The surface our binder covers is built mostly from β-strands and the loops beside them. It offers exposed hydrophobic side chains, a turn carrying a proline and an aspartate, a pair of lysines, and the tail of the chain. It belongs to a CENP-V/GFA domain-containing protein, and our sequence may be just one domain of that protein.

Here is the target: MATAHYHGSCQCGSVSFEVDADLDHTVICNCSRCKRLGSTLAFAPREKFTLLSGEDKLSEYLFNKHKIHHFFCSTCGIESFAYADGPDGTPMVAVNANCLDGVDPRALKSQAFDGAAA

The binder is a nanobody of 122 residues, and it starts as: QVQLVESGGGSVQAGGSLRLSCAASGSLSSFYGIGWYRQAPGKQRELVAAILIGGLTFYADFVKGRFTISRDNAKNTVYLQMNSLKPEDTAVYYCKAIRLLDNPDGDEITYWGQGTQVTVSS

The predicted pose of the binder on its target:
Amino acid sequence: MATAHYHGSCQCGSVSFEVDADLDHTVICNCSRCKRLGSTLAFAPREKFTLLSGEDKLSEYLFNKHKIHHFFCSTCGIESFAYADGPDGTPMVAVNANCLDGVDPRALKSQAFDGAAA
Amino acid sequence: QVQLVESGGGSVQAGGSLRLSCAASGSLSSFYGIGWYRQAPGKQRELVAAILIGGLTFYADFVKGRFTISRDNAKNTVYLQMNSLKPEDTAVYYCKAIRLLDNPDGDEITYWGQGTQVTVSS
Repeated sequence: MATAHYHGSCQCGSVSFEVDADLDHTVICNCSRCKRLGSTLAFAPREKFTLLSGEDKLSEYLFNKHKIHHFFCSTCGIESFAYADGPDGTPMVAVNANCLDGVDPRALKSQAFDGAAA
Repeated sequence: QVQLVESGGGSVQAGGSLRLSCAASGSLSSFYGIGWYRQAPGKQRELVAAILIGGLTFYADFVKGRFTISRDNAKNTVYLQMNSLKPEDTAVYYCKAIRLLDNPDGDEITYWGQGTQVTVSS
């Protein structure tokens, strides 16, 4: 499936965004945070991501080496995206496909990533 | 443990094409992606292209449009198709298993291949 345009949000709707992403290549990670979230991740360049609302509702969480900026809604607690850099320094986003409108994450073909060993 | 073996290098005339292969033995499930890097004599290694587990690809500005990176998960192999080769592409090409960006330059655990020579004559 090619790159398509999606709208997404946290559960309460306060944080909303749009992203161009390829959902044929989603990832399920088993690191300590991702396993607790149950998130399904779609990666995209940051330039393909637009935060539409809720900047004042975002809380940032950093752990490990503090390279990945996890954002969750301060009202409902849902982490709908995270920021990171790619191997060439290009800004990137990982969106939680569970938060995308019209997407059933259980219908996606997700690749397992062993983040606990990474 | 991961071992990476590059192949497909060789000599070619300017304007020609080569396809490099990076075959992995072992699991790549804990790596963020696979990158191709190159090093010409007297220069530092530089990123050429990378493909990440989420399917996202990156290309250095100097090779964009001429090279294509791809992955065959069934063969545990990453390819670099190099078209329209120029003499300045002459270098040893290495593949590297990329860890997530929690590592500074020169990853804590580095999984490089031995390299494959590409020589482009005018």

We number straight along each chain, without an antibody numbering scheme. All the structures and outcomes here come from computational prediction, and real binding may differ.

At the start, the binder's CDR1 meets the target's F43, D114 and A117. CDR2 lies across the target's V27, A44, P45, M92, F113 and the turn around P87, while CDR3 reaches P87, K65 and K67. Each step makes one replacement in the binder and compares it with the parent, the best design up to that point.

We begin in CDR2. If the binder takes on I53F, its engagement with the target will likely be impaired. I53 rests against the target's V27, Q111 and F113, whereas the phenylalanine variant cannot be placed reliably. Both side chains are hydrophobic, so the difficulty may be shape, with a rigid ring fitting poorly where a compact branched group sits. We keep the parent.

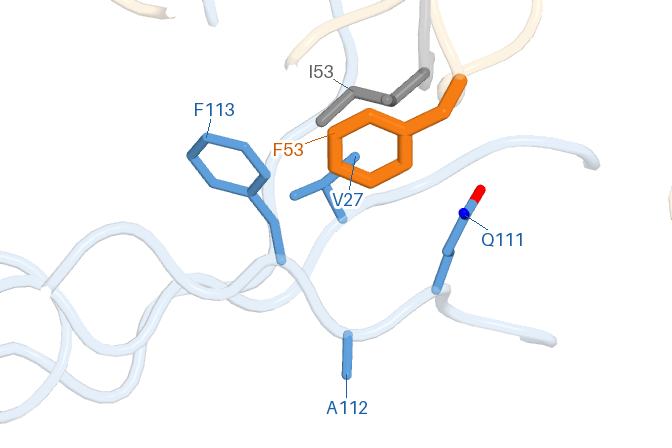
I53F beside the target's V27, Q111, A112 and F113, with the old side chain in gray, the new one in orange and target residues in blue. Each close-up shows one of several predicted models, with close polar atoms joined by dashes; the discussion ignores those that don't recur across predictions.

With L100W, in CDR3, binding is expected to stay about level with the parent. The leucine only grazes the target's I68. Tryptophan lies against both I68 and F113, but the binder's I98 loses its contact with the target's P87. The gain and the loss may cancel, and leucine stays.

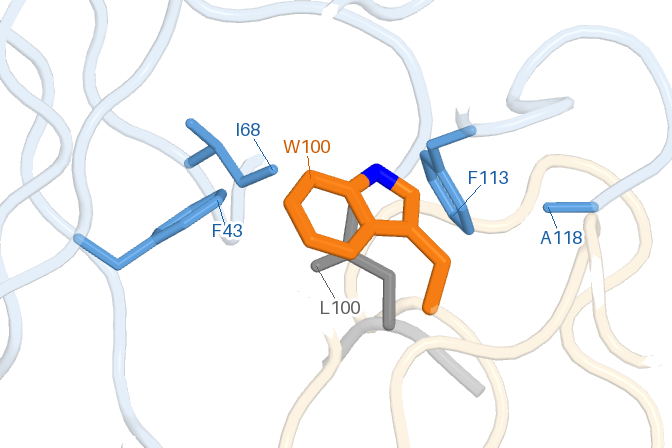
L100W with the target's F43, I68, F113 and A118.

Carrying D102T, the binder is predicted to bind less readily. D102 sits against the target's K65 and K67, a sensible place for a negative charge. Threonine is neutral and branches close to the backbone. Either difference could matter, but the variant has no dependable pose to tell us which, and we leave it behind.

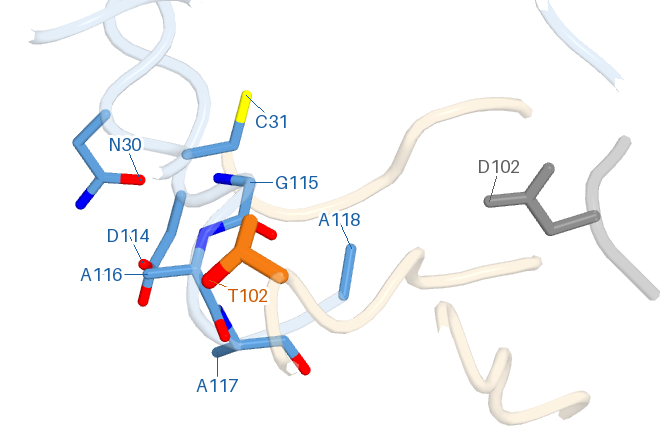
D102T, laid onto the parent's pose, with the target's N30, C31 and D114 through A118.

Should we make G54R in CDR2, engagement will likely be severely impaired. The glycine sits at the very edge of contact with the target's H25, V27 and F43. With arginine, no convincing arrangement of the complex emerges. There may be no room for a long, charged side chain here, so glycine remains.

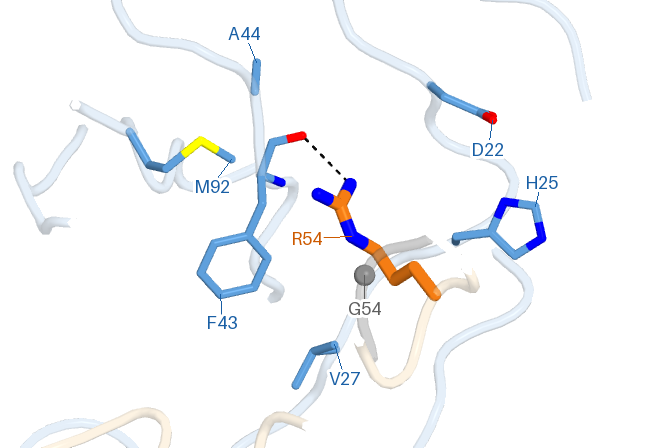
G54R with the target's D22, H25, V27, F43, A44 and M92.

Once we introduce L52Q, also in CDR2, binding is expected to increase. Leucine touches the target's P87 and M92, and glutamine keeps both while reaching F43 as well. The binder also shifts on the surface. Its Y32 gains a hydrogen bond to the backbone of the target's D85, its R99 meets A118 and its D102 meets the target's C31, while its S30 leaves A117.

Glutamine has methylene groups that can lie against hydrophobic neighbors, and it extends farther than leucine. The benefit may come from the new seating as much as from the side chain itself. L52Q becomes the parent.

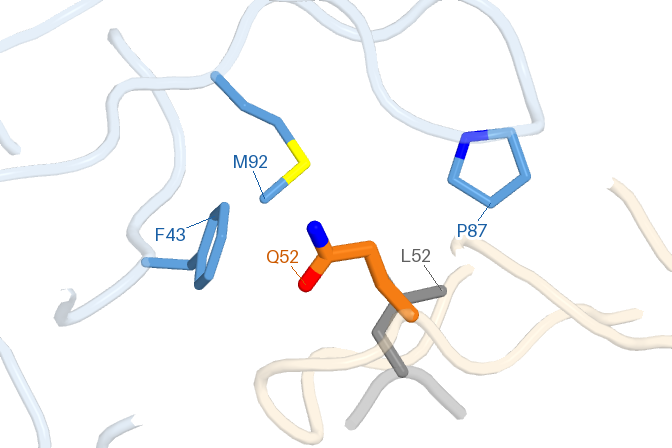
L52Q with the target's F43, P87 and M92.

With P104I added in CDR3, the binder is predicted to hold the target less well. Proline skims the target from Y61 to K65, whereas isoleucine settles against F43 and I68. The binder's N103 gains contact with the target's C31, and its D105 forms hydrogen bonds with N64 and H66. However, the binder's S29 loses its backbone hydrogen bond with D114, R99 loses its bond to A118, and D102 leaves C31. Proline restricts the backbone, and removing it seems to rearrange the loop at a net cost. We keep proline.

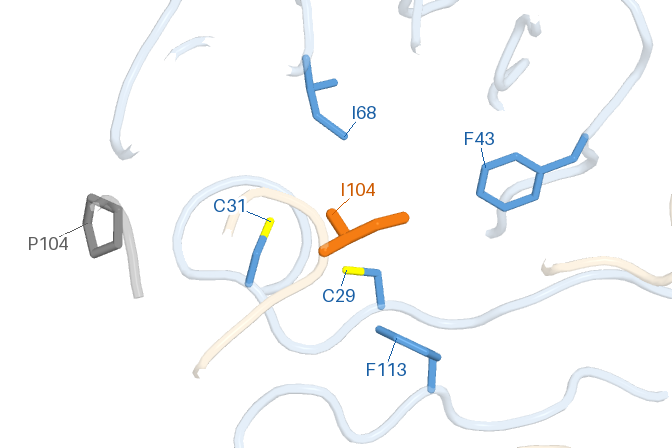
P104I, with the old binder laid onto the new pose, near the target's C29, C31, F43, I68 and F113.

If the binder takes on F58L in CDR2, its engagement will likely be much weaker. The phenylalanine ring spreads over the target's P87, D88, T90 and M92, while leucine just brushes D88 and T90. Farther away, the binder's S29 loses its bond with D114 and R99 lets go of A118. Aromatic rings pair well with proline and methionine, and this one may steady the whole pose. The replacement is dropped.

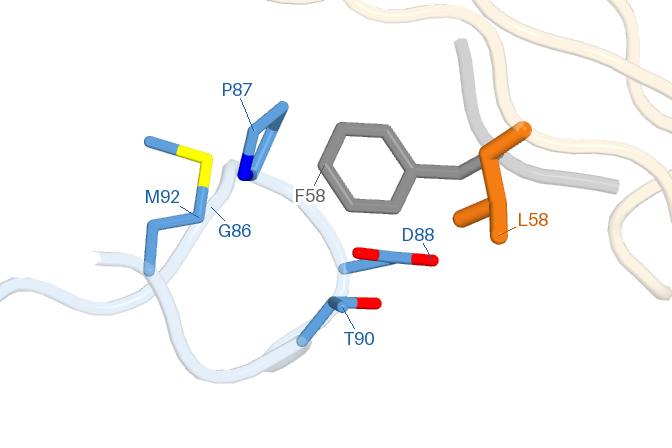
F58L with the target's G86, P87, D88, T90 and M92.

For G54N, binding is expected to fall far below the parent. Where glycine lightly meets the target's H25, V27 and F43, asparagine leaves the complex without a trustworthy pose. It is neutral and much smaller than arginine, so length and charge cannot explain both results. This position probably needs either the absence of a side chain or glycine's backbone freedom, and it stays as it is.

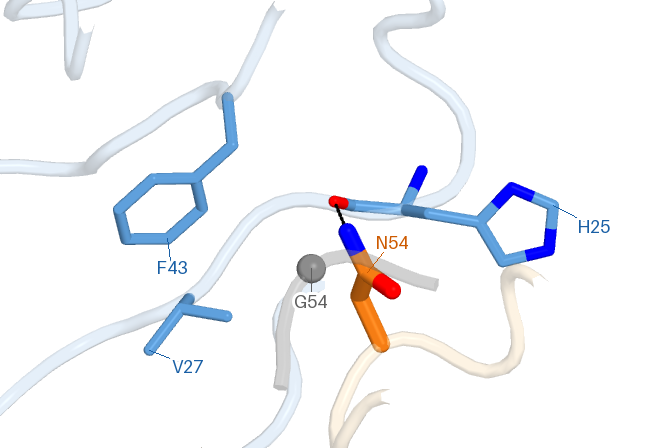
G54N with the target's H25, V27 and F43.

Given F58W, the binder is predicted to bind far less readily. Phenylalanine's contacts with the target's P87, D88, T90 and M92 give way to an uncertain placement of the whole binder. Tryptophan is aromatic too, so we can infer that ring size matters as well. The parent stands.

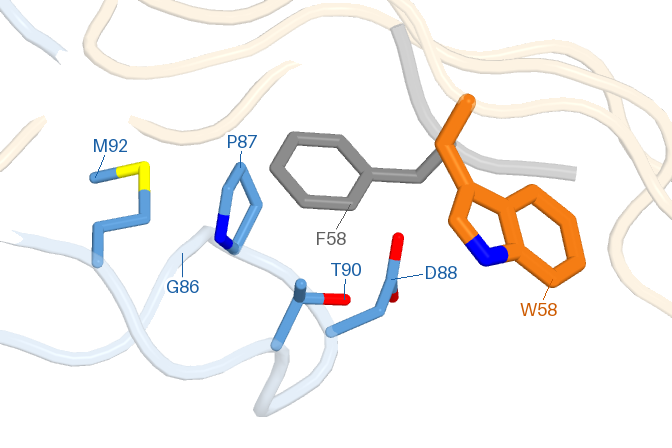
F58W with the target's G86, P87, D88, T90 and M92.

If we make F58I, engagement will likely be badly impaired. Isoleucine keeps contact with the target's D88 but gives up P87, T90 and M92. The binder's S29 again loses its bond with D114, and R99 comes away from A118. Taken together, these replacements suggest that the patch suits a flat ring of just phenylalanine's size, which we retain.

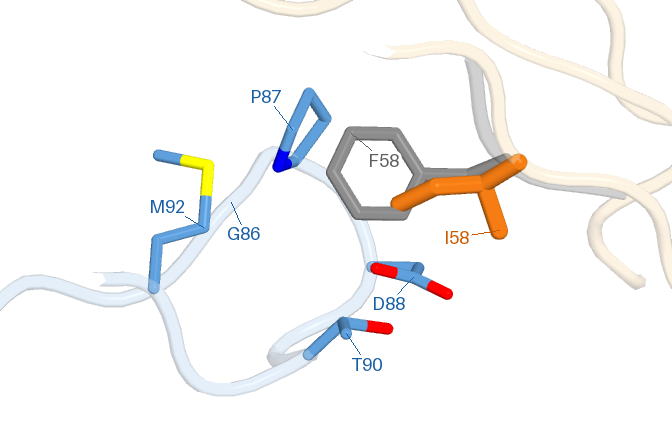
F58I with the target's G86, P87, D88, T90 and M92.

Once D102Y is in place, binding is expected to be about unchanged. In this parent, the aspartate touches the target's C31 and S32 and hydrogen-bonds to both the side chain and backbone of that serine. Tyrosine keeps C31 and trades S32 for I68, F113 and G115, including a backbone hydrogen bond with G115. Elsewhere, the binder's Y37 bonds to D88 and its Q52 reaches G86, while its L47 leaves D88 and R99 leaves A118. This looks like an even exchange, and we stay with aspartate.

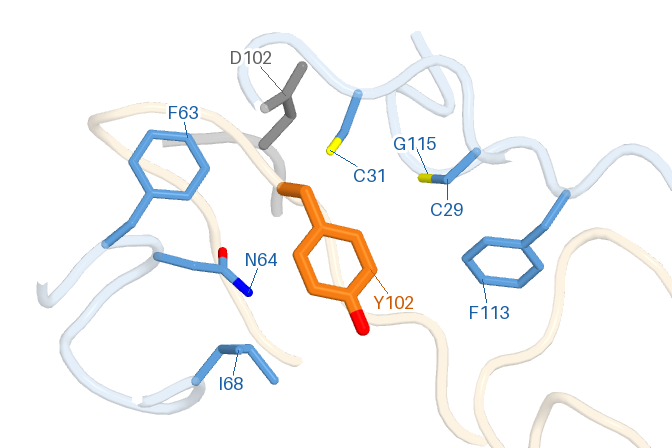
D102Y with the target's C29, C31, F63, N64, I68, F113 and G115.

With S29V in CDR1, the binder is predicted to bind more readily. Serine and valine make the same backbone-to-backbone hydrogen bond with the target's D114. The new contact appears over in CDR3, where the binder's N103 forms a backbone bond with the target's N64. Valine favors an extended backbone and might steady the pairing with D114, but the local contacts do not explain the gain. We carry S29V forward, together with L52Q.

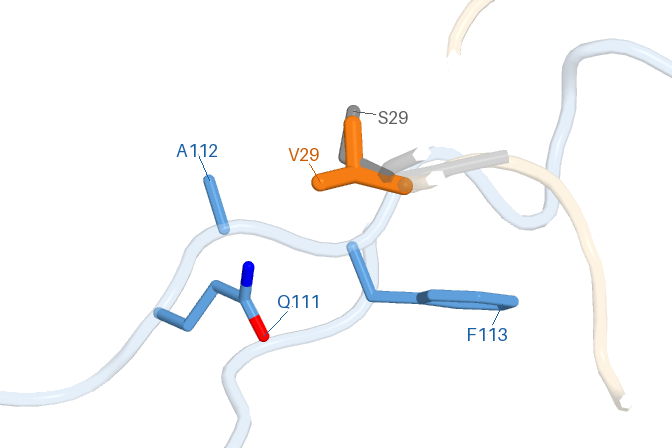
S29V with the target's Q111, A112 and F113.

If this parent takes on D102F, its engagement will likely be greatly reduced. Aspartate now touches the target's C31, S32 and A116, with its hydrogen bonds to S32 intact. Phenylalanine gives up those bonds and lies against the target's C29, C31, F113 and G115, making a backbone bond with G115. The binder's Y32 gains F113 and its L101 gains A117, but A50, I53 and R99 lose the target's P87, F43 and A118, respectively.

Why is tyrosine tolerated when phenylalanine is not? Its hydroxyl may help, but the parents differ too, so we cannot isolate the cause. Aspartate stays.

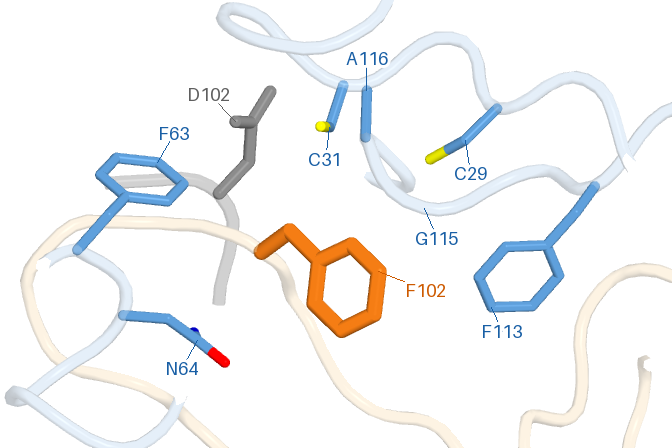
D102F with the target's C29, C31, F63, N64, F113, G115 and A116.

Once we try L100S, binding is expected to drop sharply. In the current parent, leucine nestles against the target's N64 and I68, and with serine there is no reliable pose. Since tryptophan is tolerated in the starting design, the likely requirement is hydrophobic bulk, which a small polar side chain cannot supply. We keep leucine.

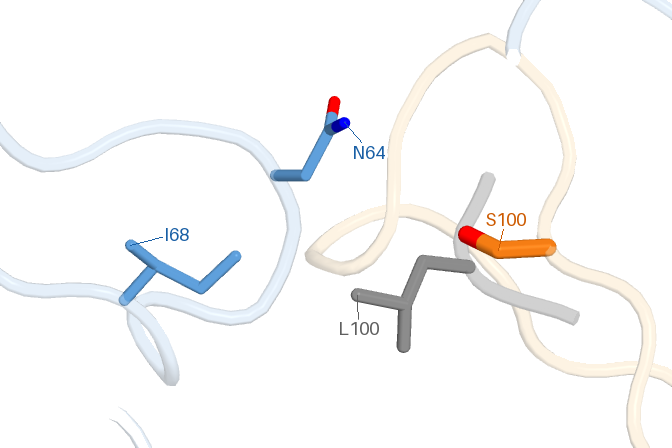
L100S with the target's N64 and I68.

Carrying R99L in CDR3, the binder is predicted to bind much less readily. Arginine lies against A118, the target's last residue, while the leucine variant finds no clear placement. A long, positive side chain may suit the end of the chain, with its negative carboxylate, though the modelled contact alone hardly accounts for so large an effect. The parent is unchanged.

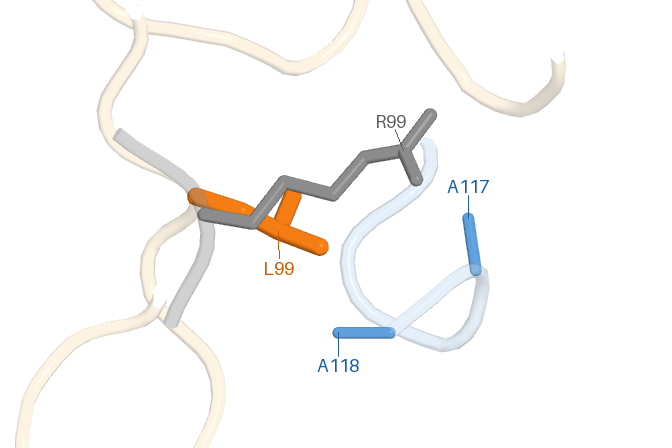
R99L, laid onto the parent's pose, with the target's A117 and A118.

If the replacement is R99P, engagement will likely be severely weakened. Arginine's contact with the target's A118 again gives way to an unresolved pose. Proline constrains the backbone, but leucine fares as poorly without doing so. The simpler inference is that both lack arginine's reach or charge, and arginine remains.

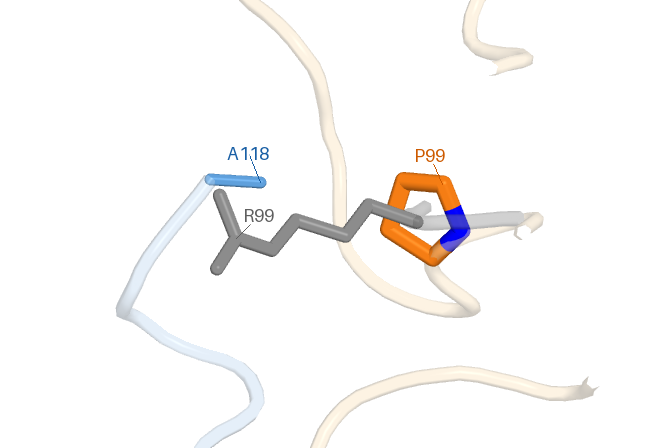
R99P, laid onto the parent's pose, with the target's A118.

With D105Y in CDR3, binding is expected to remain much the same. Aspartate and tyrosine both make only glancing contact with the target's K65. Such a large change in chemistry with so little effect suggests a side chain at the margin of the interface. We do not adopt it.

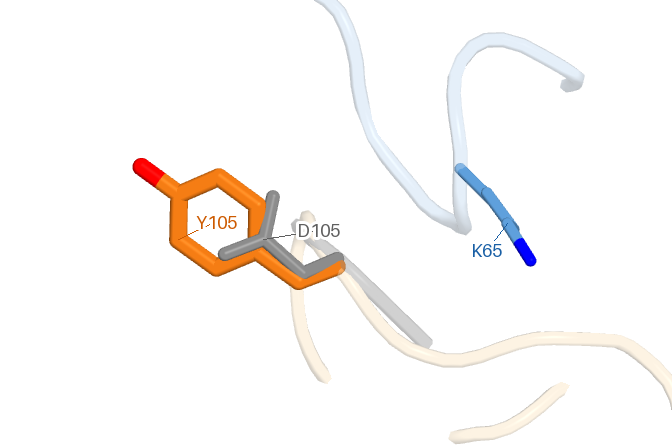
D105Y with the target's K65.

Given P104L, the binder is predicted to bind far less readily. Proline now rests on the target's F63 and makes backbone hydrogen bonds with N64 and K65. Leucine goes instead to the target's C29 and F113, and the pose shifts. The binder's Y32, N103 and D105 pick up the target's P87, C31 and N64, respectively, but its V29 loses the bond with D114, A50 leaves P87 and Q52 leaves M92. As with isoleucine, new hydrophobic contacts apparently cannot make up for the loop shape that proline supports. Proline stays.

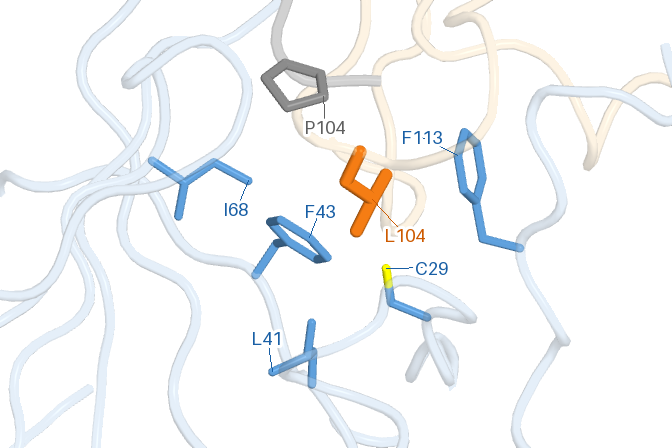
P104L, with the old binder laid onto the new pose, near the target's C29, L41, F43, I68 and F113.

That leaves S29V+L52Q as our best design. It is predicted to bind far better than the starting nanobody, with moderate confidence in the modelled interface.

Its sequence is: QVQLVESGGGSVQAGGSLRLSCAASGSLVSFYGIGWYRQAPGKQRELVAAIQIGGLTFYADFVKGRFTISRDNAKNTVYLQMNSLKPEDTAVYYCKAIRLLDNPDGDEITYWGQGTQVTVSS

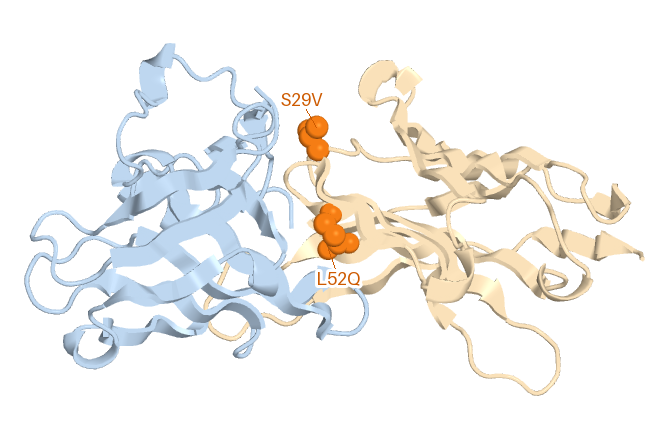
The whole final complex, with the target in pale blue, the binder in pale orange and the side chains changed by S29V+L52Q as orange spheres.

So what does this target want? In CDR2, the predictions favor closely fitted side chains. The binder's F58 covers the target's P87, T90 and M92, with Q52 beside it on P87 and M92. Its I53 sits against V27, F43 and F113, and position 54 remains glycine. In CDR1, they favor valine at 29, whose backbone pairs with the target's D114.

In CDR3, they favor arginine at 99 by the target's A118, hydrophobic bulk at 100 against I68, and aspartate at 102 bonding to the target's S32, although tyrosine holds level there in an earlier parent. Proline at 104 belongs to a stretch of backbone that pairs with the target's N64 and K65, while position 105 appears tolerant. The binder's D107 and E108 form salt bridges at the target's K65 and K67, and its L56 covers A44, P45 and M92, but no step tests these positions.

The predictions argue against resizing the ring at 58, adding a ring at 53 or a side chain at 54, shrinking 100 to serine, and putting threonine or phenylalanine at 102. Above all, they discourage trading the binder's R99, D102 or P104 for a purely hydrophobic side chain, because whatever it gains locally may cost more across the rest of the interface.